# Antibody substitutions against a Vulcanisaeta ACT domain protein

The target was an amino acid-binding ACT domain protein from Vulcanisaeta, or possibly one domain of it. The site spanned helices, strands and loops, including the C-terminal tail.

Target sequence: MSTGANFLRMIEDMQRLFTKLYDLAMTIQGGVFIIHVAIPNEPGTLGRVLTTIEAATGLNLLLAYAYGWPGEAIGYALLVYPAGNSDEMGKKLVEASKSAGAIILGAYKIENKML

Starting antibody Fv: VH: EVQLVESGGGLVQPGGSLRLSCAASGFTFSLQTMNWVRQAPGKGLEWVGEIQSIFADYTTHYAESVKGRFTISRDDSKNSLYLQMNSLKTEDTAVYYCARTFLFKELEDEDEKDKNPWGQGTTVTVSS VL: DIVMTQTPLSLSVTPGQPASISCKSSQSLQNSGGNTYLNWVLQKPGQSPQRLIYEVSNRASGVPDRFSGSGSGTDFTLKISRVEAEDVGVYYCMQDLARLTFGQGTKLEIK

The two are predicted to dock like this:
């Protein structure tokens, strides 16, 4: 596959992020949790948030989309985790994110009613 | 407070057209699947169709009795749902309601499922 | 589509007596996560439908505790422990596991 073809695939995947998120949720038992967070735009901050969430919940990260502009104090991330059959785990996810220093901009569950 | 307000009903002749609107408030409209449900006089509730959220590319589905004649659309910037009804028949006479179905749940609103009211509906009468 | 079958379609009850309405679905309304997508709706004379019960057994805000829902899988029941005059209307079961479908309705009247 040429270098140009790989780059075009990357762009297409990024443009379809929302539809890929829905498709992912429909393959997971119970669907997914999604959290949208603001975090300090500093080295190591996202890693610490992710580690804290894993320690508190045991959930495996399915997707992370992090963004921010150089020089700005605040960065952002969209983090996606399997929901399973436990709404209580969603609460733990939110609490762990806050304890790690993230500000919750939004926290959601996409229900997979079929699985 | 969750509210759904239907409008645009009226009297039309068979073969005519009418556009219904549903104004939504009190929840994140853009994240939900929205539905039209109707009730003919003296009859039960009948699903008309749905339009899914942006996450499912606004996919629509329709009851067989209305396919090809009705079109559901939405405008997330106005928190509004629409039903375009063409080639109306007398059997389309009904009160029309909009309704949401939960696909996308806010984790910090534990009462969200409890907050799913019905509006008053809008009446469509198709007669000569 | 999931077919919802209600019985009885009509019910005449003496005030103060109990009432029971059955709803059967053509397939299980329970997802793999354990949630069950069965709801009950009441439409009083001349009014729009009102939510009554969600997820089998949870009463909506403002619904009296004489209303109770039960069941699992494909078989569900709405019970009114002591019918009052204000309870007259048409009761629908509905499911939101998939495309919304409704039972035919049960008309409750006072004898």

All structures and binding effects were computed, not measured, and may be mistaken. Numbering is sequential along each chain, and residues without a VH or VL label belong to the target. Each mutant was compared with the template, the best design up to that point.

## VL p.Gln30Val

VL Gln30, in CDR-L1, had no assignable contacts because the starting Fv could not be placed reliably. With valine, predicted affinity stayed about level. Placement remained uncertain, and the template was kept.

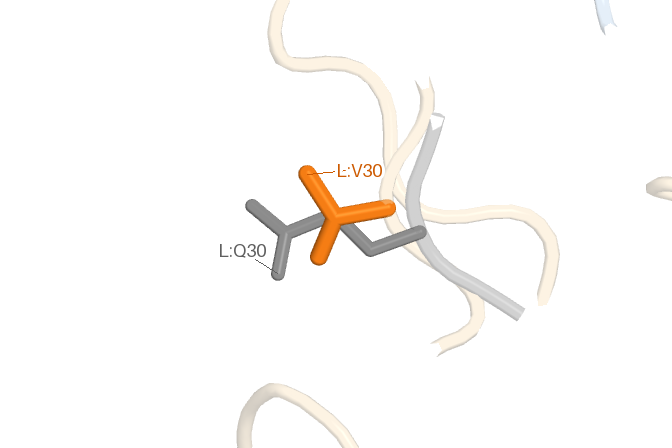
VL p.Gln30Val, with no target residue near enough to draw; close-ups show old side chains gray, new ones orange and target residues blue. Throughout, dashed lines are the polar contacts of just the one model drawn; a bond that most other predictions lack is treated as absent in the text.

## VH p.Gln52Leu and p.Phe102Gln

VH Gln52 (CDR-H2) and VH Phe102 (CDR-H3) likewise had no known partners. The modelled interface improved, and this mutant became the template. The leucine grazed Tyr22 and the new glutamine brushed Lys113, contacts too slight to explain the gain or credit either substitution.

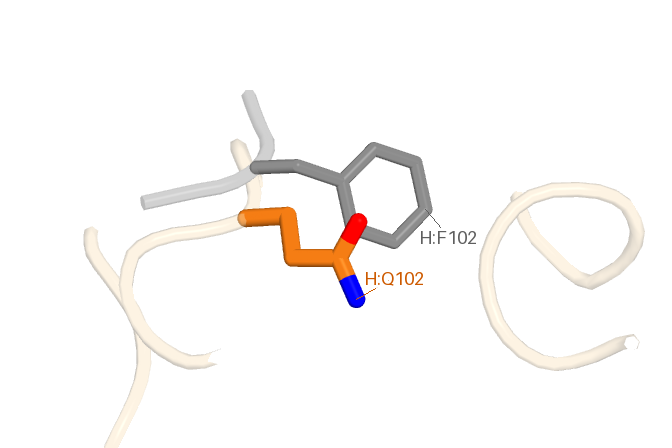
VH p.Phe102Gln, with no target residue within drawing range.

## VH p.Leu107Ser and VL p.Tyr37Gln

VH Leu107 (CDR-H3) nestled among Phe33, Gly90, Val94, Ala107 and Tyr108, while VL Tyr37 (CDR-L1) hydrogen-bonded to Glu111 and lay against Lys113. The mutant was far less likely to bind, by the model. It found no reliable position, perhaps because both smaller, polar replacements sacrificed packing.

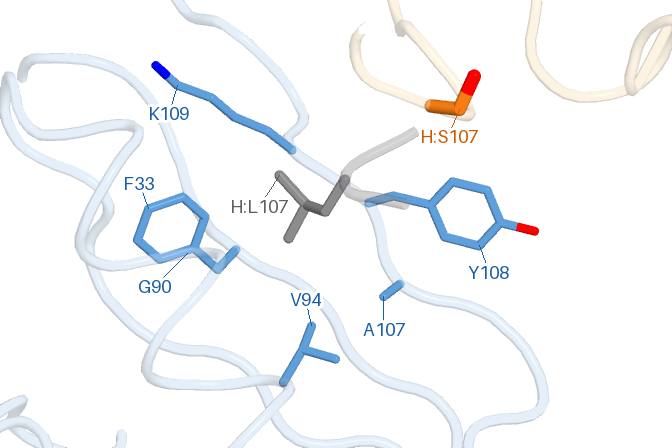
VH p.Leu107Ser, overlaid on the template's pose, with Phe33, Val94 and Tyr108.

## VH p.Asp57Glu and VL p.Asp96Ser

VH Asp57 (CDR-H2) rested on Thr19, and VL Asp96 (CDR-L3) made a backbone hydrogen bond to Lys113. Predicted affinity fell steeply. Without a dependable structure, the cause remained unclear.

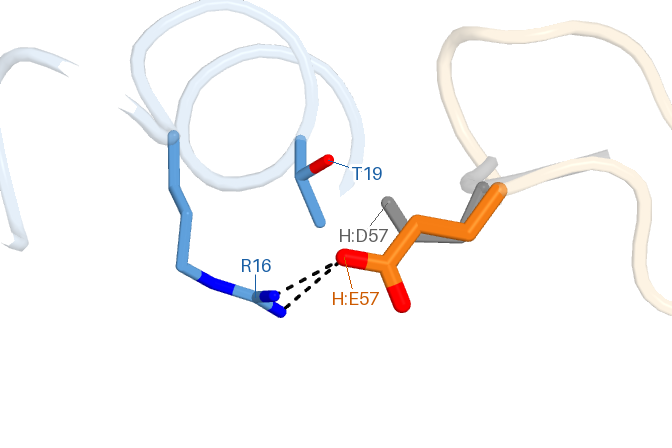
VH p.Asp57Glu beside Arg16 and Thr19.

## VL p.Gly33Asn

VL Gly33, in CDR-L1, only skimmed Asn85. Asparagine made the modelled interaction weaker. The complex was too uncertain for contacts to explain why.

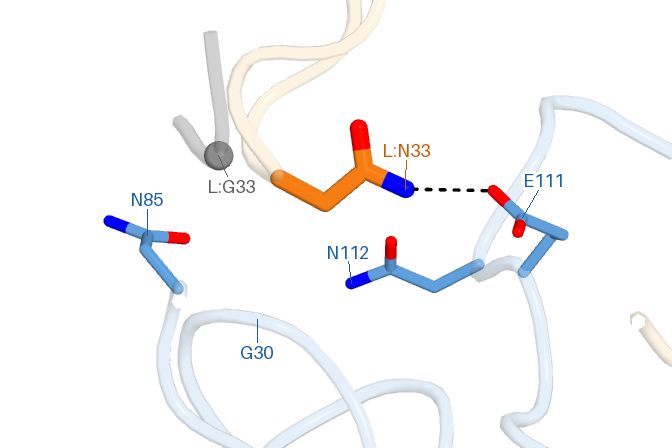
VL p.Gly33Asn near Asn85, Glu111 and Asn112.

## VL p.Gly33Gln

The same glycine, just touching Asn85, was changed to glutamine. Predicted affinity rose, and the substitution was carried forward. Glutamine lay against Asn85 and hydrogen-bonded to Lys109; elsewhere, VH Phe55 gained a backbone bond with Tyr22, and VH Phe104 met Ile34. Being one methylene longer, glutamine may have reached partners that asparagine could not.

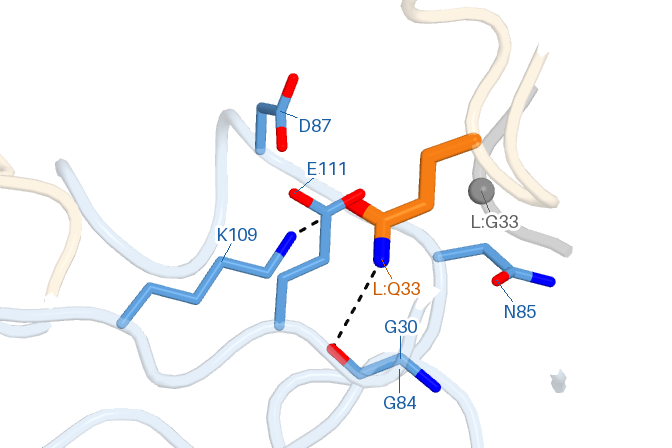
VL p.Gly33Gln near Asn85, Lys109 and Glu111.

## VH p.Leu107Val

VH Leu107 filled the patch around Phe33 and Val94 and paired its backbone with that of Ala107. The modelled interface deteriorated sharply. Valine kept that bond and touched Lys91 but lost Phe33 and Val94, probably being too short. CDR-H2 also lost contacts, although VH Lys105 gained a salt bridge with Glu111.

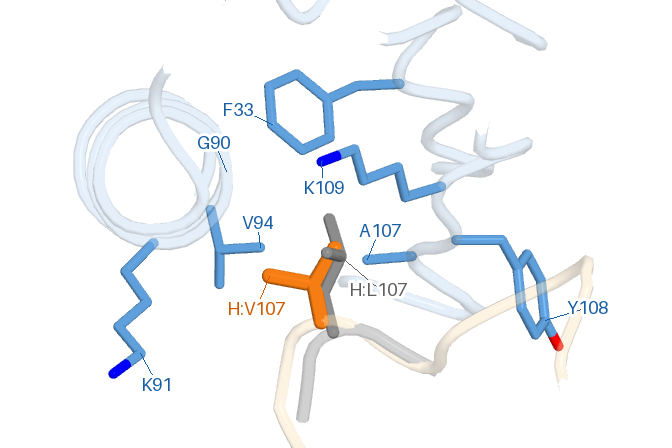
VH p.Leu107Val among Phe33, Lys91, Val94 and Ala107.

## VH p.Leu31Tyr

VH Leu31, in CDR-H1, leaned on Tyr108. By the model, tyrosine left the antibody much less likely to bind. It held no lasting contact, suggesting that the ring fitted poorly. VH Asp57 also left Thr19, while VL Gln33 gained a bond to the Gly84 backbone.

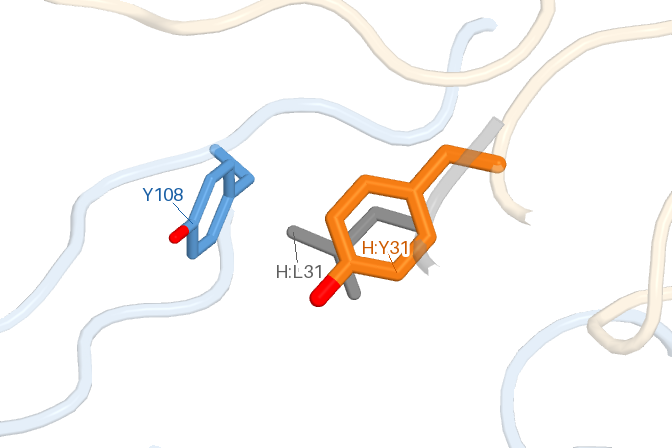
VH p.Leu31Tyr beside Tyr108.

## VH p.Ile54Lys and p.Phe55Leu

In CDR-H2, VH Ile54 brushed Phe18 and Thr19, while VH Phe55 pressed against Phe18 and Leu21 and made backbone bonds with Leu21 and Tyr22. The modelled interaction got much weaker. Lysine found no stable partner, leucine retained only Phe18, and contacts shifted across other loops. Losing the ring may have loosened CDR-H2, but neither substitution was tested alone.

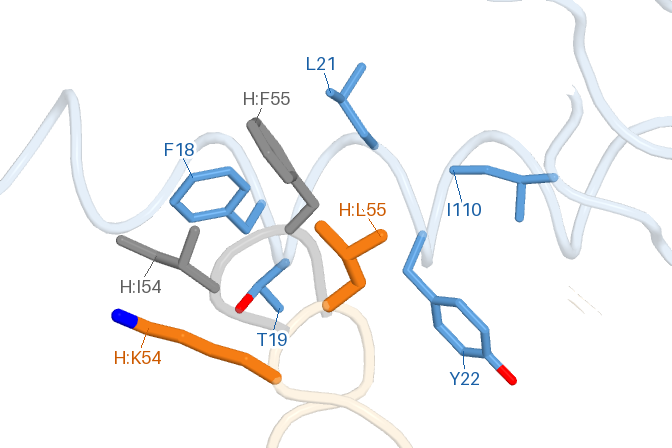
VH p.Ile54Lys and p.Phe55Leu near Phe18, Thr19, Leu21 and Tyr22.

## VH p.Lys105Tyr

VH Lys105, in CDR-H3, bonded backbone to backbone with Lys109. Predicted affinity fell. Tyrosine kept that bond, packed against Lys109 and Glu111, and hydrogen-bonded to the latter. However, VH Leu31 lost Tyr108, and VH Phe55 lost its Leu21 packing and Tyr22 backbone bond, which may have outweighed the gains here and elsewhere.

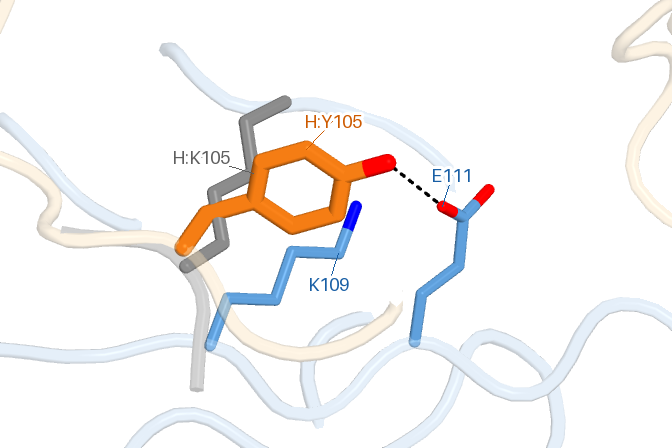
VH p.Lys105Tyr with Lys109 and Glu111.

## VH p.Glu106Asp

VH Glu106, in CDR-H3, lay against Tyr108. With aspartate the modelled interaction got stronger, giving a new template. The Tyr108 contact persisted, and VH Glu110 gained a salt bridge with Lys91. A shorter side chain of the same charge may have let the loop settle differently.

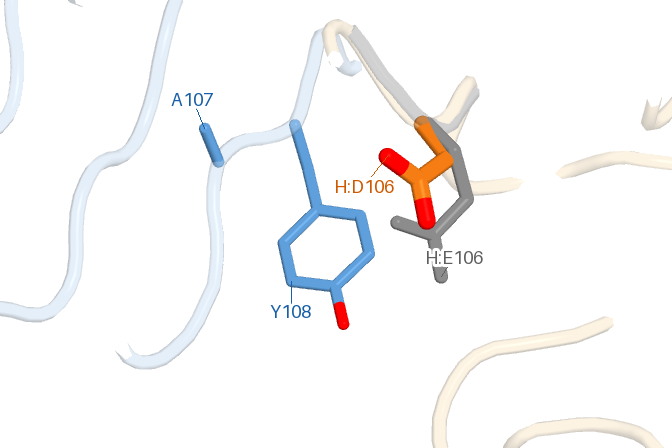
VH p.Glu106Asp beside Ala107 and Tyr108.

## VH p.Glu108Tyr

VH Glu108, in CDR-H3, touched Val94 and Ile104 and formed a salt bridge with Lys98. A large fall in predicted affinity followed its replacement. Tyrosine contacted Val94 and Ala107, leaving the lost charge pairing as a likely cause.

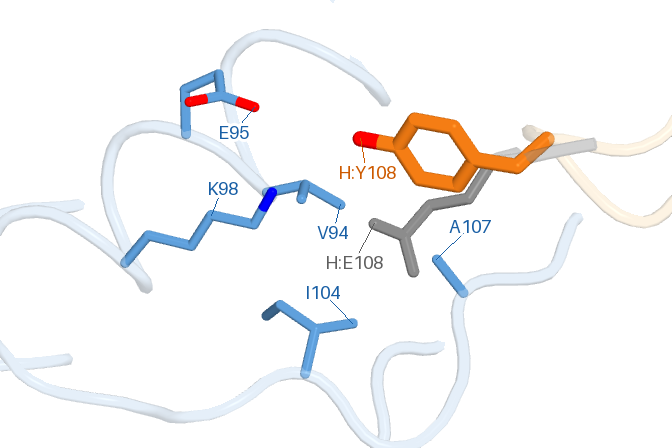
VH p.Glu108Tyr near Val94, Lys98, Ile104 and Ala107.

## VH p.Phe104Ile and p.Leu107Gln

Within CDR-H3, VH Phe104 covered Tyr108 and Ile110, and VH Leu107 occupied the Phe33 patch. The model rated this mutant far less likely to bind. No trustworthy placement emerged. Burying a polar amide among nonpolar groups was probably costly, though removing the ring could also have mattered.

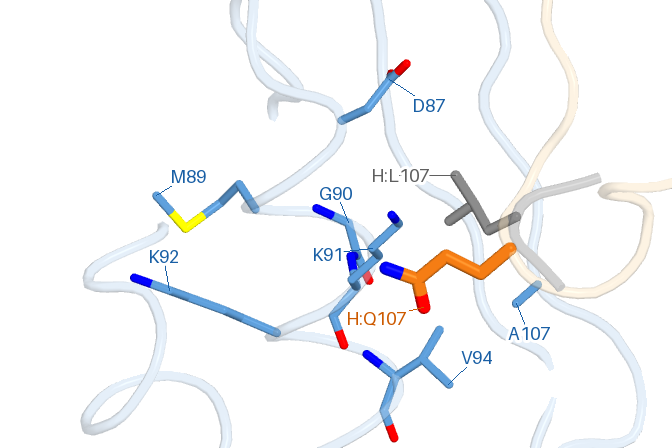
VH p.Leu107Gln, overlaid on the template's pose, with Gly90, Val94 and Ala107.

## VH p.Phe55Trp and p.Asp106Met

VH Phe55 engaged Phe18, Leu21 and Tyr22, while VH Asp106 touched Tyr108. The modelled interface deteriorated greatly. Tryptophan packed against Phe18, Leu21 and Ile34 but lacked the backbone bonds; methionine stayed on Tyr108. The larger ring may have displaced the backbone, although the lost charge could share the blame.

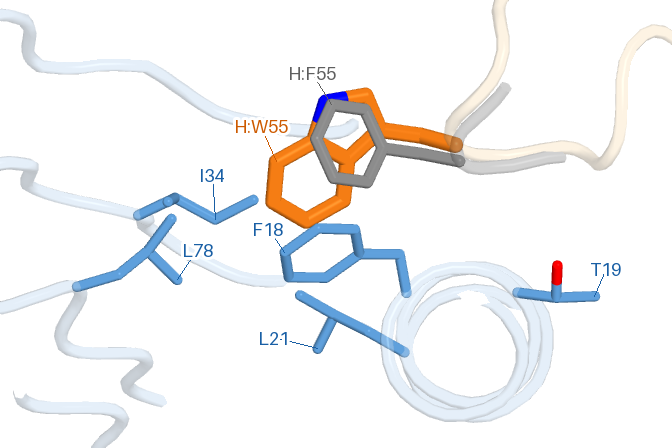
VH p.Phe55Trp among Phe18, Leu21 and Ile34.

## VL p.Tyr37Asn

VL Tyr37 hydrogen-bonded to Glu111 and lay along Lys113. Predicted affinity fell heavily. Asparagine held neither partner, presumably for lack of reach, and CDR-H2 lost contacts with Thr19 and Tyr22.

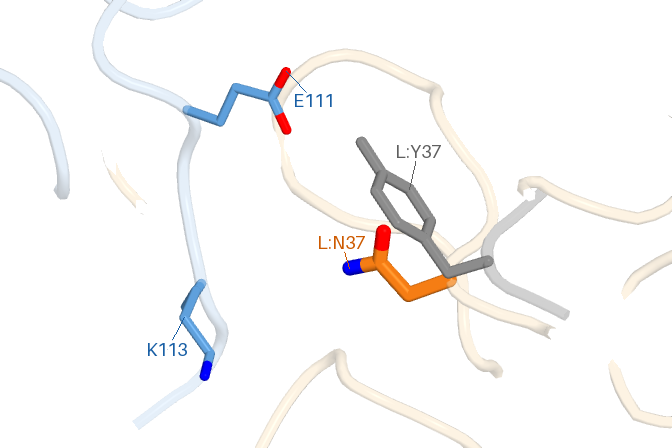
VL p.Tyr37Asn with Glu111 and Lys113.

## The resulting design and what the predictions favored

The best design combined VH p.Gln52Leu, p.Phe102Gln and p.Glu106Asp with VL p.Gly33Gln. Its interface was modelled confidently, and its predicted affinity was far above that of the start.

Final Fv: VH: EVQLVESGGGLVQPGGSLRLSCAASGFTFSLQTMNWVRQAPGKGLEWVGEILSIFADYTTHYAESVKGRFTISRDDSKNSLYLQMNSLKTEDTAVYYCARTQLFKDLEDEDEKDKNPWGQGTTVTVSS VL: DIVMTQTPLSLSVTPGQPASISCKSSQSLQNSQGNTYLNWVLQKPGQSPQRLIYEVSNRASGVPDRFSGSGSGTDFTLKISRVEAEDVGVYYCMQDLARLTFGQGTKLEIK

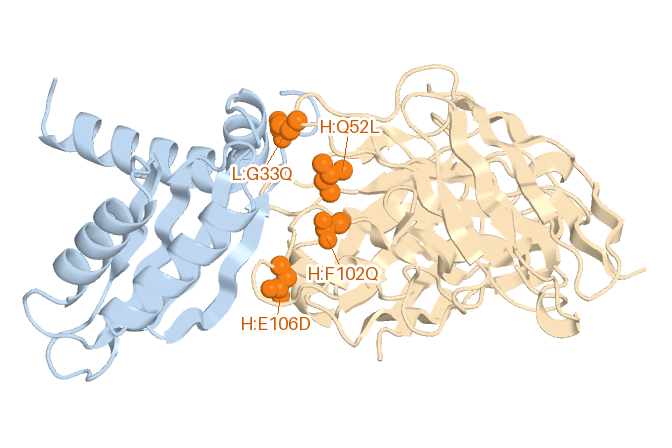
The final complex, with the target pale blue, the antibody pale orange and side chains differing from the start as orange spheres.

The predictions favored a CDR-H3 paired with the target's strand through backbone bonds at Ala107 and Lys109. VH Leu107 supplied the nonpolar reach to Phe33 and Val94, while VH Phe104, VH Leu31 and the short acid VH Asp106 gathered on Tyr108. Complementary charges lined the adjacent helix: VH Lys105 with Asp87, VH Glu108 with Lys98, and VH Glu110 with Lys91.

Elsewhere, the model preferred phenylalanine at VH 55 against Phe18 and Leu21, and tyrosine at VL 37 spanning Glu111 and Lys113. At VL 33 it preferred the longer amide, glutamine, which in the final complex bonded to the backbone of Asn112 and Leu115.

The predictions argued against shorter or polar residues at VH 107, amides at VL 37, and tyrosine at VH 31, 105 or 108. Resizing VH Phe55 also looked unfavorable, although that evidence came only from paired substitutions.